A phenylalanine at the end of a helix lies amid the binding site on large ribosomal subunit protein uL23 from Chloroflexota, a site that also takes in tyrosines, a proline and several charged residues. Here a helical minibinder of 92 residues is altered by successive swaps. All structures and effects on binding come from computer prediction, not from experiment.

Target sequence: MNPYQVVIRPIITEKSAIAAEQGQYTFLVDERANKVEIAEAVSYIFDVDVIKVRVQNRSPKFGRWGRKRVKRQSAQKKAIVTLPAGQRIEAFEGV

Starting binder: DAEEREVRRRLRHAAEVLAALAERLREISRLAGERARRERADAVALQEAVLAHNRRRVRRLEEAGLLERVKGSEPWAEFERAFDELERAVRQ

The two are predicted to dock like this:
């Protein structure tokens, strides 16, 4: 899977910024991506080593209550990527 | 001597890294233009993260005392150009 299809964007919140101080970085990833693909994609894009990947799956919020096919909000999968000491991914910040 | 060999080794490694990064910066600079409009904001967010990350890499080269020595090299020129293109793409 193309790295830019796997990694969609960083997720930058107060919680993820705190986690980034611990070497843990949060990304929105393609729901089809497994831990190995996520690690490889982040390593490629940022040229870093990835020690560990944790994923948080979210079920799509589709009701079958007569709603037609709604575009999938499947880009809700979060991945928390851990880097070795001495390597960082600077989170997106305000100026 | 051993100190000179170590510095030369570090410069060679930095040049290799910069060449690889220039290619990746060029790839990601096209990301927003290749995506549908509703996905473009995500692409820009990723581009901004890559830009910030690479600013840190340049800062690390400066802190290591290698920046001025690498600036005369072709890999640096390619990296700098690709970096500037990405920076402009992110801003407008």
């Amino acid at each position: 899977m193309n790295p830019y299809q796997v990694v969609i964007r960083p997720i930058i919140t107060e919680k993820s910024a705190i986690a980034a101080e611990q070497g843990q970085y949060t990304f929105l990833v393609d729901e089809r991506a497994n831990k190995v693909e996520i690690a490889e994609a982040v390593s490629y894009i940022f040229d870093v080593d990835v020690i560990k990947v944790r994923v948080q799956n979210r079920s799509p919020k589709f009701g079958r209550w007569g709603r037609k096919r709604v575009k999938r909000q499947s880009a809700q999968k979060k991945a928390i990527v851990t880097l070795p000491a001495g390597q960082r991914i600077e989170a997106f910040e305000g100026v | 001597d051993a100190e000179e060999r170590e510095v030369r080794r570090r410069l060679r490694h930095a040049a290799e890294v910069l060449a690889a990064l220039a290619e990746r910066l060029r790839e990601i600079s096209r990301l927003a233009g290749e995506r549908a409009r509703r996905e473009r904001a995500d692409a820009v967010a990723l581009q901004e993260a890559v830009l910030a990350h690479n600013r840190r890499r340049v800062r690390r080269l400066e802190e290591a005392g290698l920046l001025e020595r690498v600036k005369g090299s072709e890999p640096w020129a390619e990296f700098e150009r690709a970096f500037d293109e990405l920076e402009r793409a992110v801003r407008q």

At the start, the binder's first helix lies against target Y4 and Y44. Its second runs past target R9, P10 and F46 toward E90. Each candidate is made from the best design so far and compared with it.

## Candidate 1

With V17L and R24H, the design is expected to be a much stronger binder. Binder V17 has no steady contact, whereas the longer leucine packs on target Y44 and I45. Binder position 24 gives up target Y44 and D47 to rest on Y4, while binder H13 and R10 take over those partners. Added hydrophobic packing plausibly helps, though neither swap is tested alone. Both carry forward.

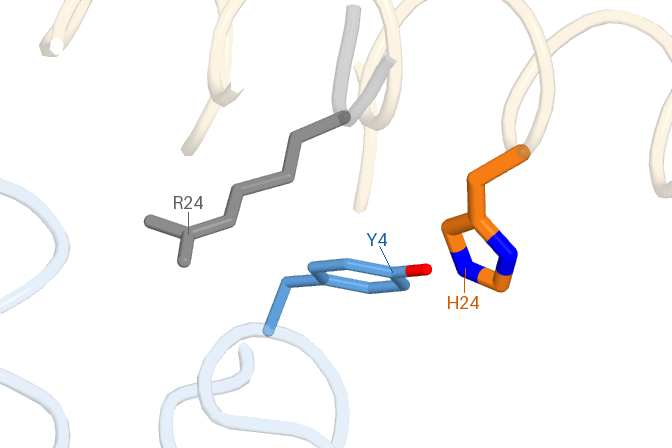
R24H beside target Y4, with the old binder laid onto the new pose, the old side chain gray, the new one orange and target residues blue. Each close-up shows one of several predicted models, with close polar atoms joined by dashes; the text counts only contacts that most of the models share.

## Candidate 2

L21M and R59E leave the expected binding about the same. Methionine packs on target Y4 as leucine does, and binder position 59 has no steady contact with either charge. Neither swap is kept.

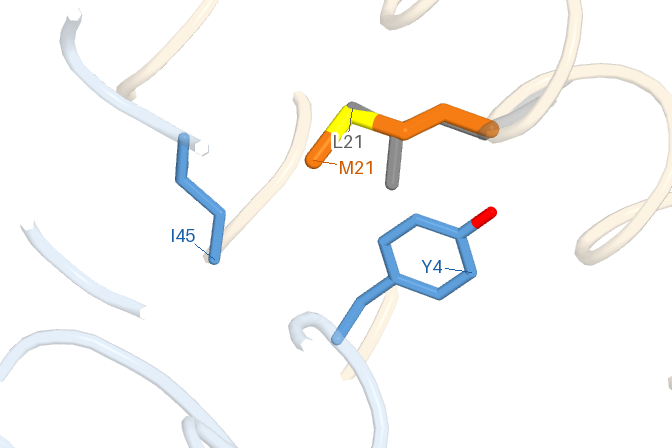
L21M with target Y4 and I45.

## Candidate 3

Combining R10K and R56L gives what is expected to be a much weaker binder. Beforehand, binder R10 forms a salt bridge with target D47, and binder R56 packs on target E90. Both arginines suit these acidic neighbors, but the candidate cannot be placed reliably, so its contacts offer no explanation. It is dropped.

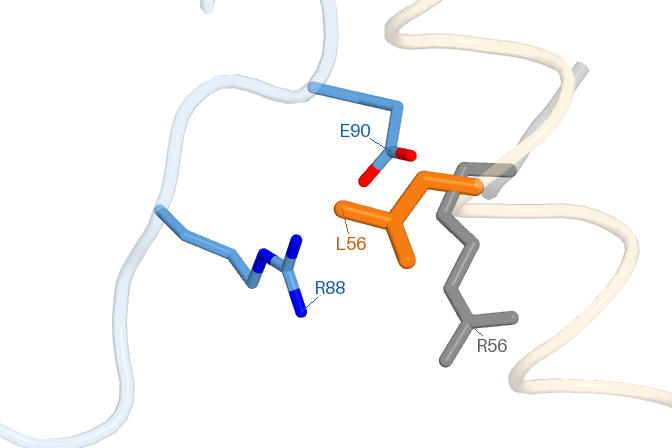
R56L with target R88 and E90.

## Candidate 4

The candidate carrying R10F and A20G is expected to be a stronger binder. Phenylalanine only grazes target D47, but binder R9 takes over the salt bridge. Binder position 20 stays at the fringe of target Y4. Elsewhere, binder L17 gains target Y4 and binder H53 gains target I89, while some second-helix packing is lost. The benefit may come from this resettling. Both swaps are kept.

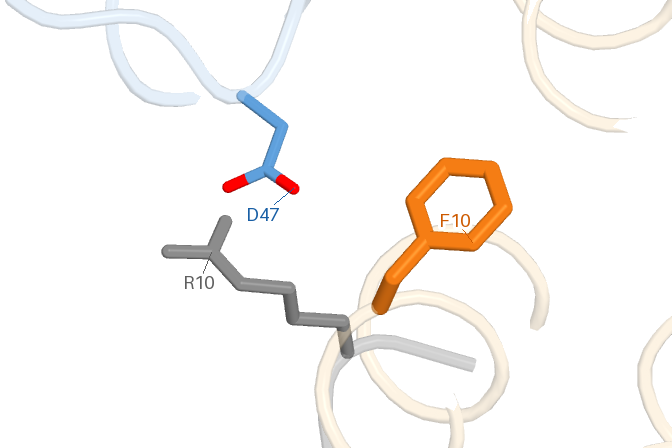
R10F near target D47.

## Candidate 5

After F10Q and A49L, a much weaker binder is expected. Glutamine, like phenylalanine, hardly meets target D47. Binder A49 touches only target P10, whereas leucine spreads into a hydrophobic pocket that includes F27, F46, A91 and F92. Binder L17, L46 and H53 each lose some packing, so filling the pocket may carry a cost here, but the swaps cannot be separated. The pair is discarded.

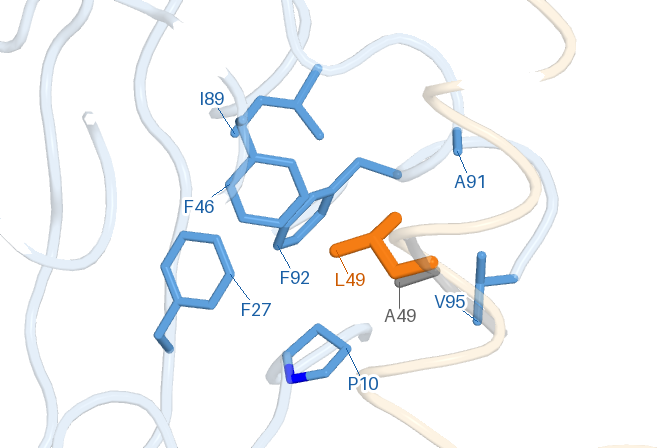
A49L among target P10, F27, F46, I89, A91, F92 and V95.

## Candidate 6

H53Y with R57H is also expected to bind much more weakly. Binder H53 hydrogen-bonds to the backbone of target F46 and E90 and packs on I89; the bulkier tyrosine holds only F46. Histidine at binder position 57, shorter than arginine and mostly neutral, loses target D47. These missing polar links probably matter, and neither swap stays.

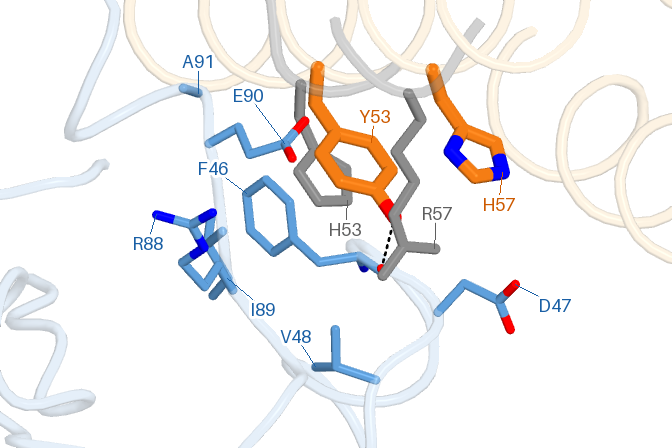
H53Y and R57H around target F46, D47, I89 and E90.

## Candidate 7

A49M and R56G yield a binder expected to be neither stronger nor weaker. Methionine reaches beyond target P10 to I12, F46, A91 and F92, while glycine gives up arginine's hydrogen bond to target E90 and its packing on E93. A gain may be offsetting a loss. The best design so far stands.

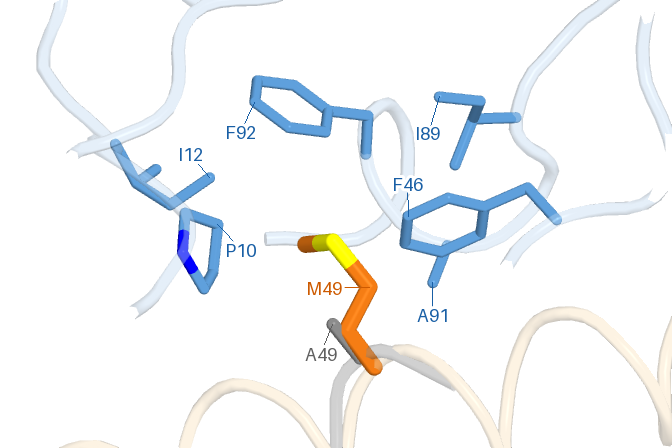
A49M among target P10, I12, F46, A91 and F92.

## Candidate 8

R9A and A49V together make for a much weaker expected binder. Alanine at binder position 9 cannot keep the salt bridge to target D47. Valine adds packing on target F46, A91 and F92, but binder H53 loses target I89 and its hydrogen bond to E90. Either disruption could outweigh the new packing. Both swaps are dropped.

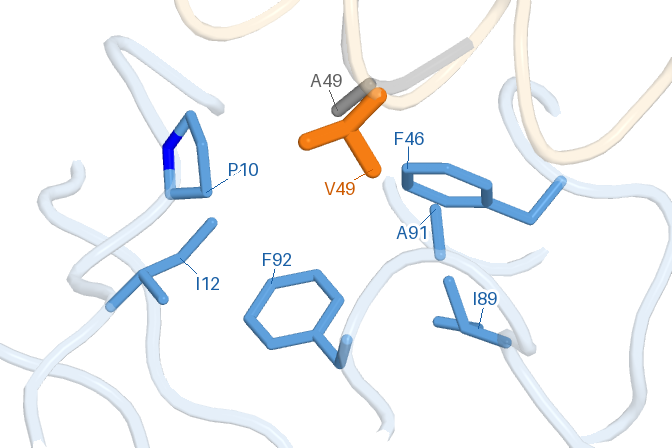
A49V among target P10, F46, A91 and F92.

## Candidate 9

With A45E and A49L, the expectation is a stronger binder. Binder A45 packs on target R9; glutamate covers P10 too and brings a complementary charge near the arginine, though without a salt bridge. Leucine extends from target P10 to F46, A91 and F92, this time without displacing other contacts. Its value evidently depends on its partner swap, which suggests that F10Q contributed to the setback in candidate 5. This becomes the best design so far.

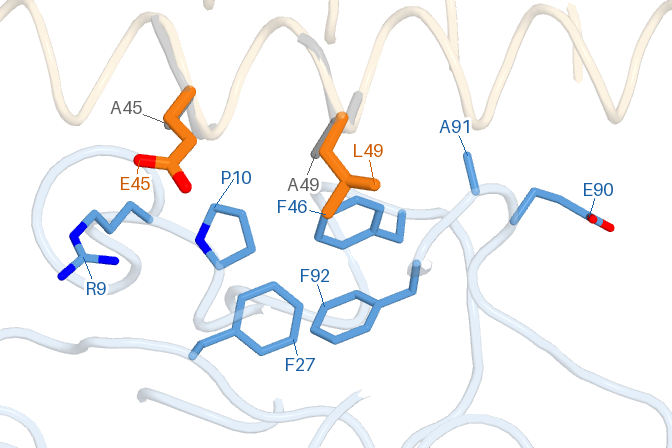
A49L and A45E around target R9, P10, F46, A91 and F92.

## Candidate 10

L17A and R57H bring no real change in expected binding. Alanine retains target Y44 and loses I45, trading packing on Y4 for a backbone hydrogen bond. Histidine again releases target D47. New contacts from binder H24, L46 and L49 may compensate. Since R57H is tolerated here, H53Y looks the likelier cause in candidate 6. Neither swap is adopted.

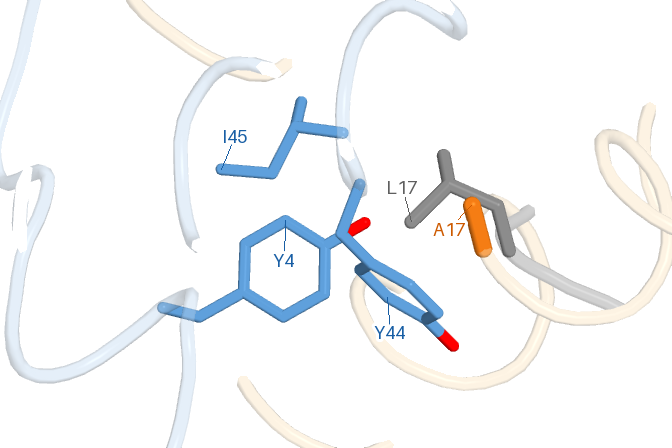
L17A with target Y4, Y44 and I45.

## Candidate 11

D42E plus L46K is expected to be a far weaker binder, and no dependable pose emerges. Beforehand, binder D42 pairs with target R9, and binder L46 packs on target V7, P10 and F46. Glutamate preserves the charge, so lysine on a hydrophobic patch is the more plausible problem. The pair is rejected.

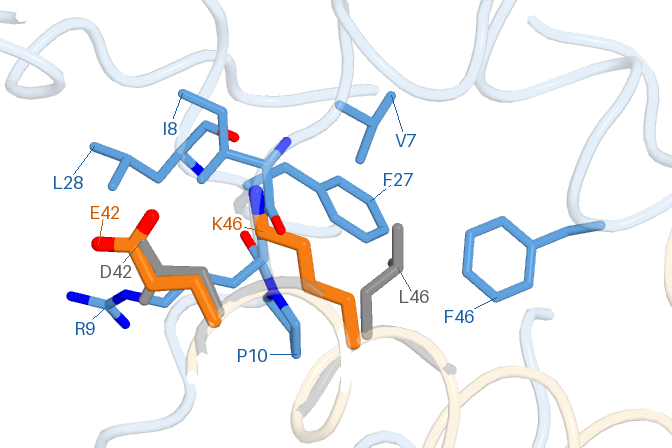
L46K and D42E, laid onto the earlier design's pose, near target V7, R9, P10 and F46.

## Candidate 12

For L21V and L49F, the prediction is a much weaker binder. Valine still packs on target Y4. Phenylalanine keeps leucine's partners and adds target I12 and I89, but binder E45 loses target P10, binder L46 loses target F46, and binder E6 approaches the like-charged target D47. The rigid ring may be too bulky. Neither swap is kept.

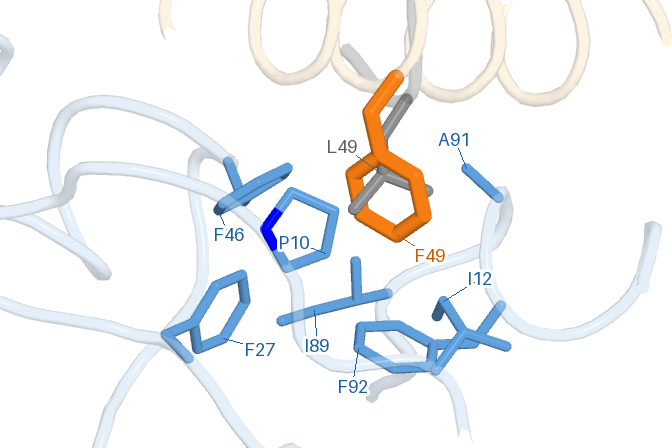
L49F among target P10, I12, F46, I89, A91 and F92.

## Candidate 13

Swapping in R35L and L46F is expected to weaken binding greatly. Binder position 35 loses its contact with the like-charged target R72. The new phenylalanine keeps leucine's partners and adds target R9 and I45, while binder H53 stops packing on target E90. The contacts do not clearly explain so large a drop. The candidate is set aside.

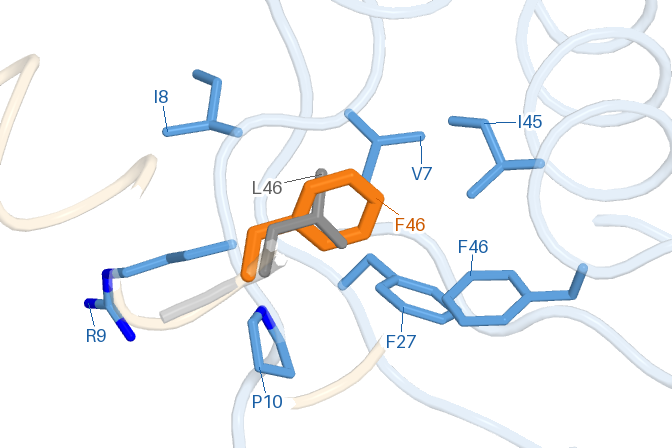
Binder swap L46F among target V7, R9, P10, I45 and F46.

## Candidate 14

E45K and L49E produce a candidate expected to be a much weaker binder. Lysine puts positive charge beside target R9 and leaves P10. Glutamate brings a carboxylate into the hydrophobic pocket and loses target F46 and F92. Repulsion and the cost of burying a charge probably both contribute. Neither swap survives.

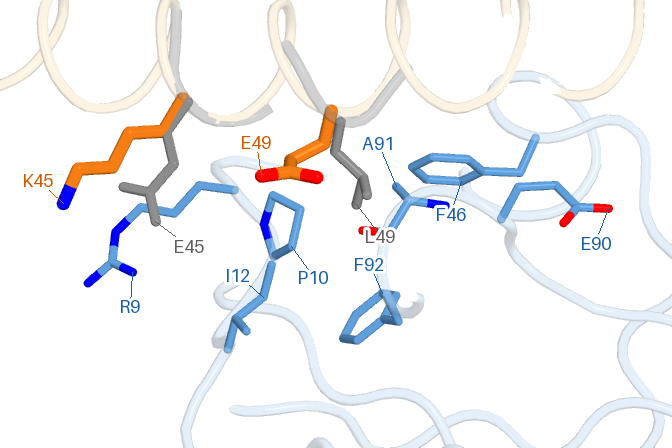
L49E and E45K around target R9, P10, F46 and F92.

## Candidate 15

With H13I and E16K, expected binding falls sharply. Binder H13 packs on target Y44 and hydrogen-bonds to its backbone; isoleucine has no polar group and touches only target D47. Binder position 16 loses a marginal contact with target Y44, and binder R9's salt bridge disappears. The histidine may help position this helix. Both swaps are dropped.

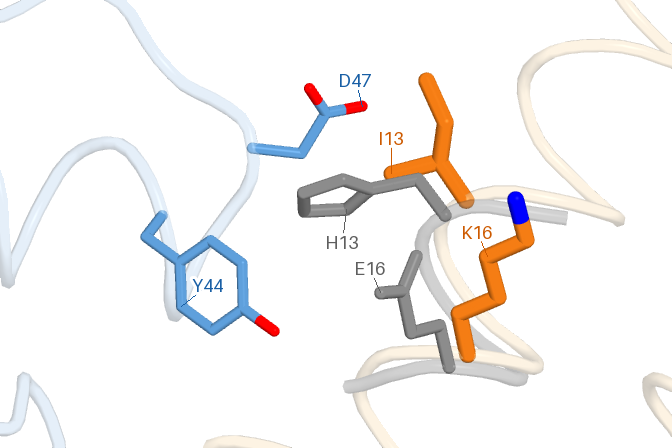
H13I and E16K near target Y44 and D47.

## Candidate 16

The E45P and V50F candidate is expected to be a far weaker binder. Proline keeps target P10 but loses R9, on which binder D42 also stops packing. Phenylalanine adds target I45 to valine's contact with F46. Proline lacks a backbone amide hydrogen and may distort the helix. The pair is discarded.

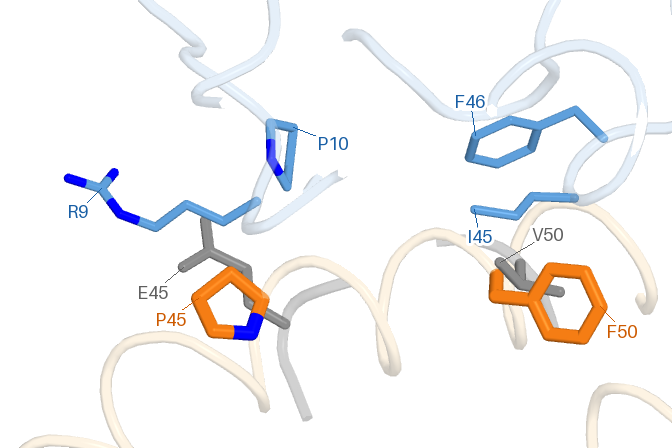
E45P and V50F around target R9, P10, I45 and F46.

## Candidate 17

F10M and R35I likewise give a much weaker expected binder. Methionine has no steady contact, and binder position 35 moves from target R72 to Y4 and Q5. The pose shifts, parting binder R9 from target D47 and binder H13 from target Y44, which probably accounts for the loss. Neither swap carries forward.

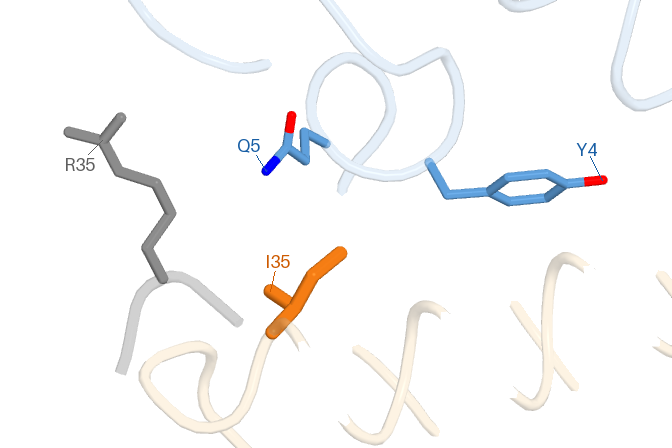
R35I near target Y4 and Q5, with the old binder laid onto the new pose.

## Candidate 18

L17Y with H24I is expected to be a weaker binder. Tyrosine keeps target Y44 and I45 and hydrogen-bonds to the I45 backbone, but loses Y4. Isoleucine packs on target Y4 as histidine does. Binder H53 also lets go of target E90, perhaps outweighing the new bond. The swaps are not kept.

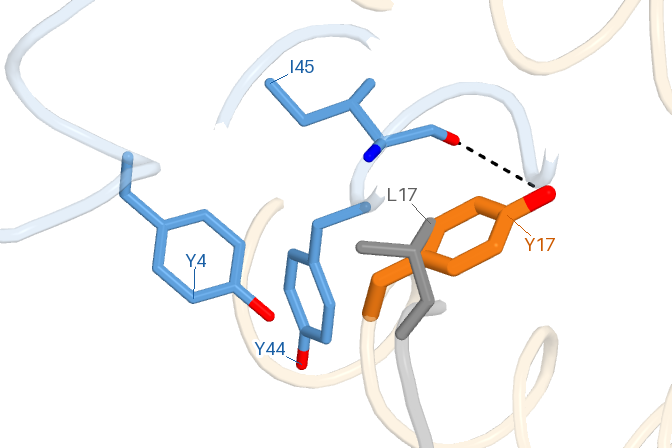
L17Y with target Y4, Y44 and I45.

## What the target wants

The best design overall is candidate 9, carrying R10F, V17L, A20G, R24H, A45E and A49L. It is expected to be a much stronger binder than the start, with a confidently modelled interface.

Final binder: DAEEREVRRFLRHAAELLAGLAEHLREISRLAGERARRERADAVELQELVLAHNRRRVRRLEEAGLLERVKGSEPWAEFERAFDELERAVRQ

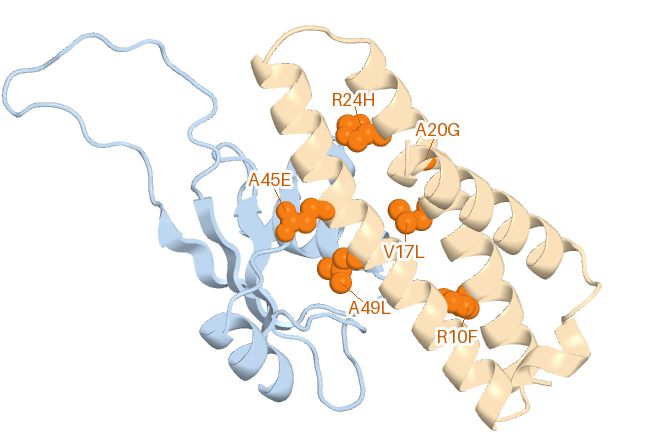
The final complex, with the target pale blue, the binder pale orange and side chains that differ from the start as orange spheres.

The predictions favor medium-sized aliphatic side chains around target P10 and F46: binder L46 and V50, with L49 when paired with E45. On the first helix, they favor binder L17, L21 and H24 against target Y4 and its neighbors, although A17 and M21 are tolerated.

Around this core, they favor binder H13 and H53 for hydrogen bonds to the target backbone, acidic binder D42 and E45 beside target R9, and arginines facing target D47, E90 and E93. Binder F10 and R35 also appear worth keeping, for reasons their own contacts leave unclear.

Because the swaps come in pairs, the cautions are inferences: avoid charges at binder positions 46 and 49, aromatic rings at 46, 49 and 50, tyrosine at 53, and lysine or proline at 45.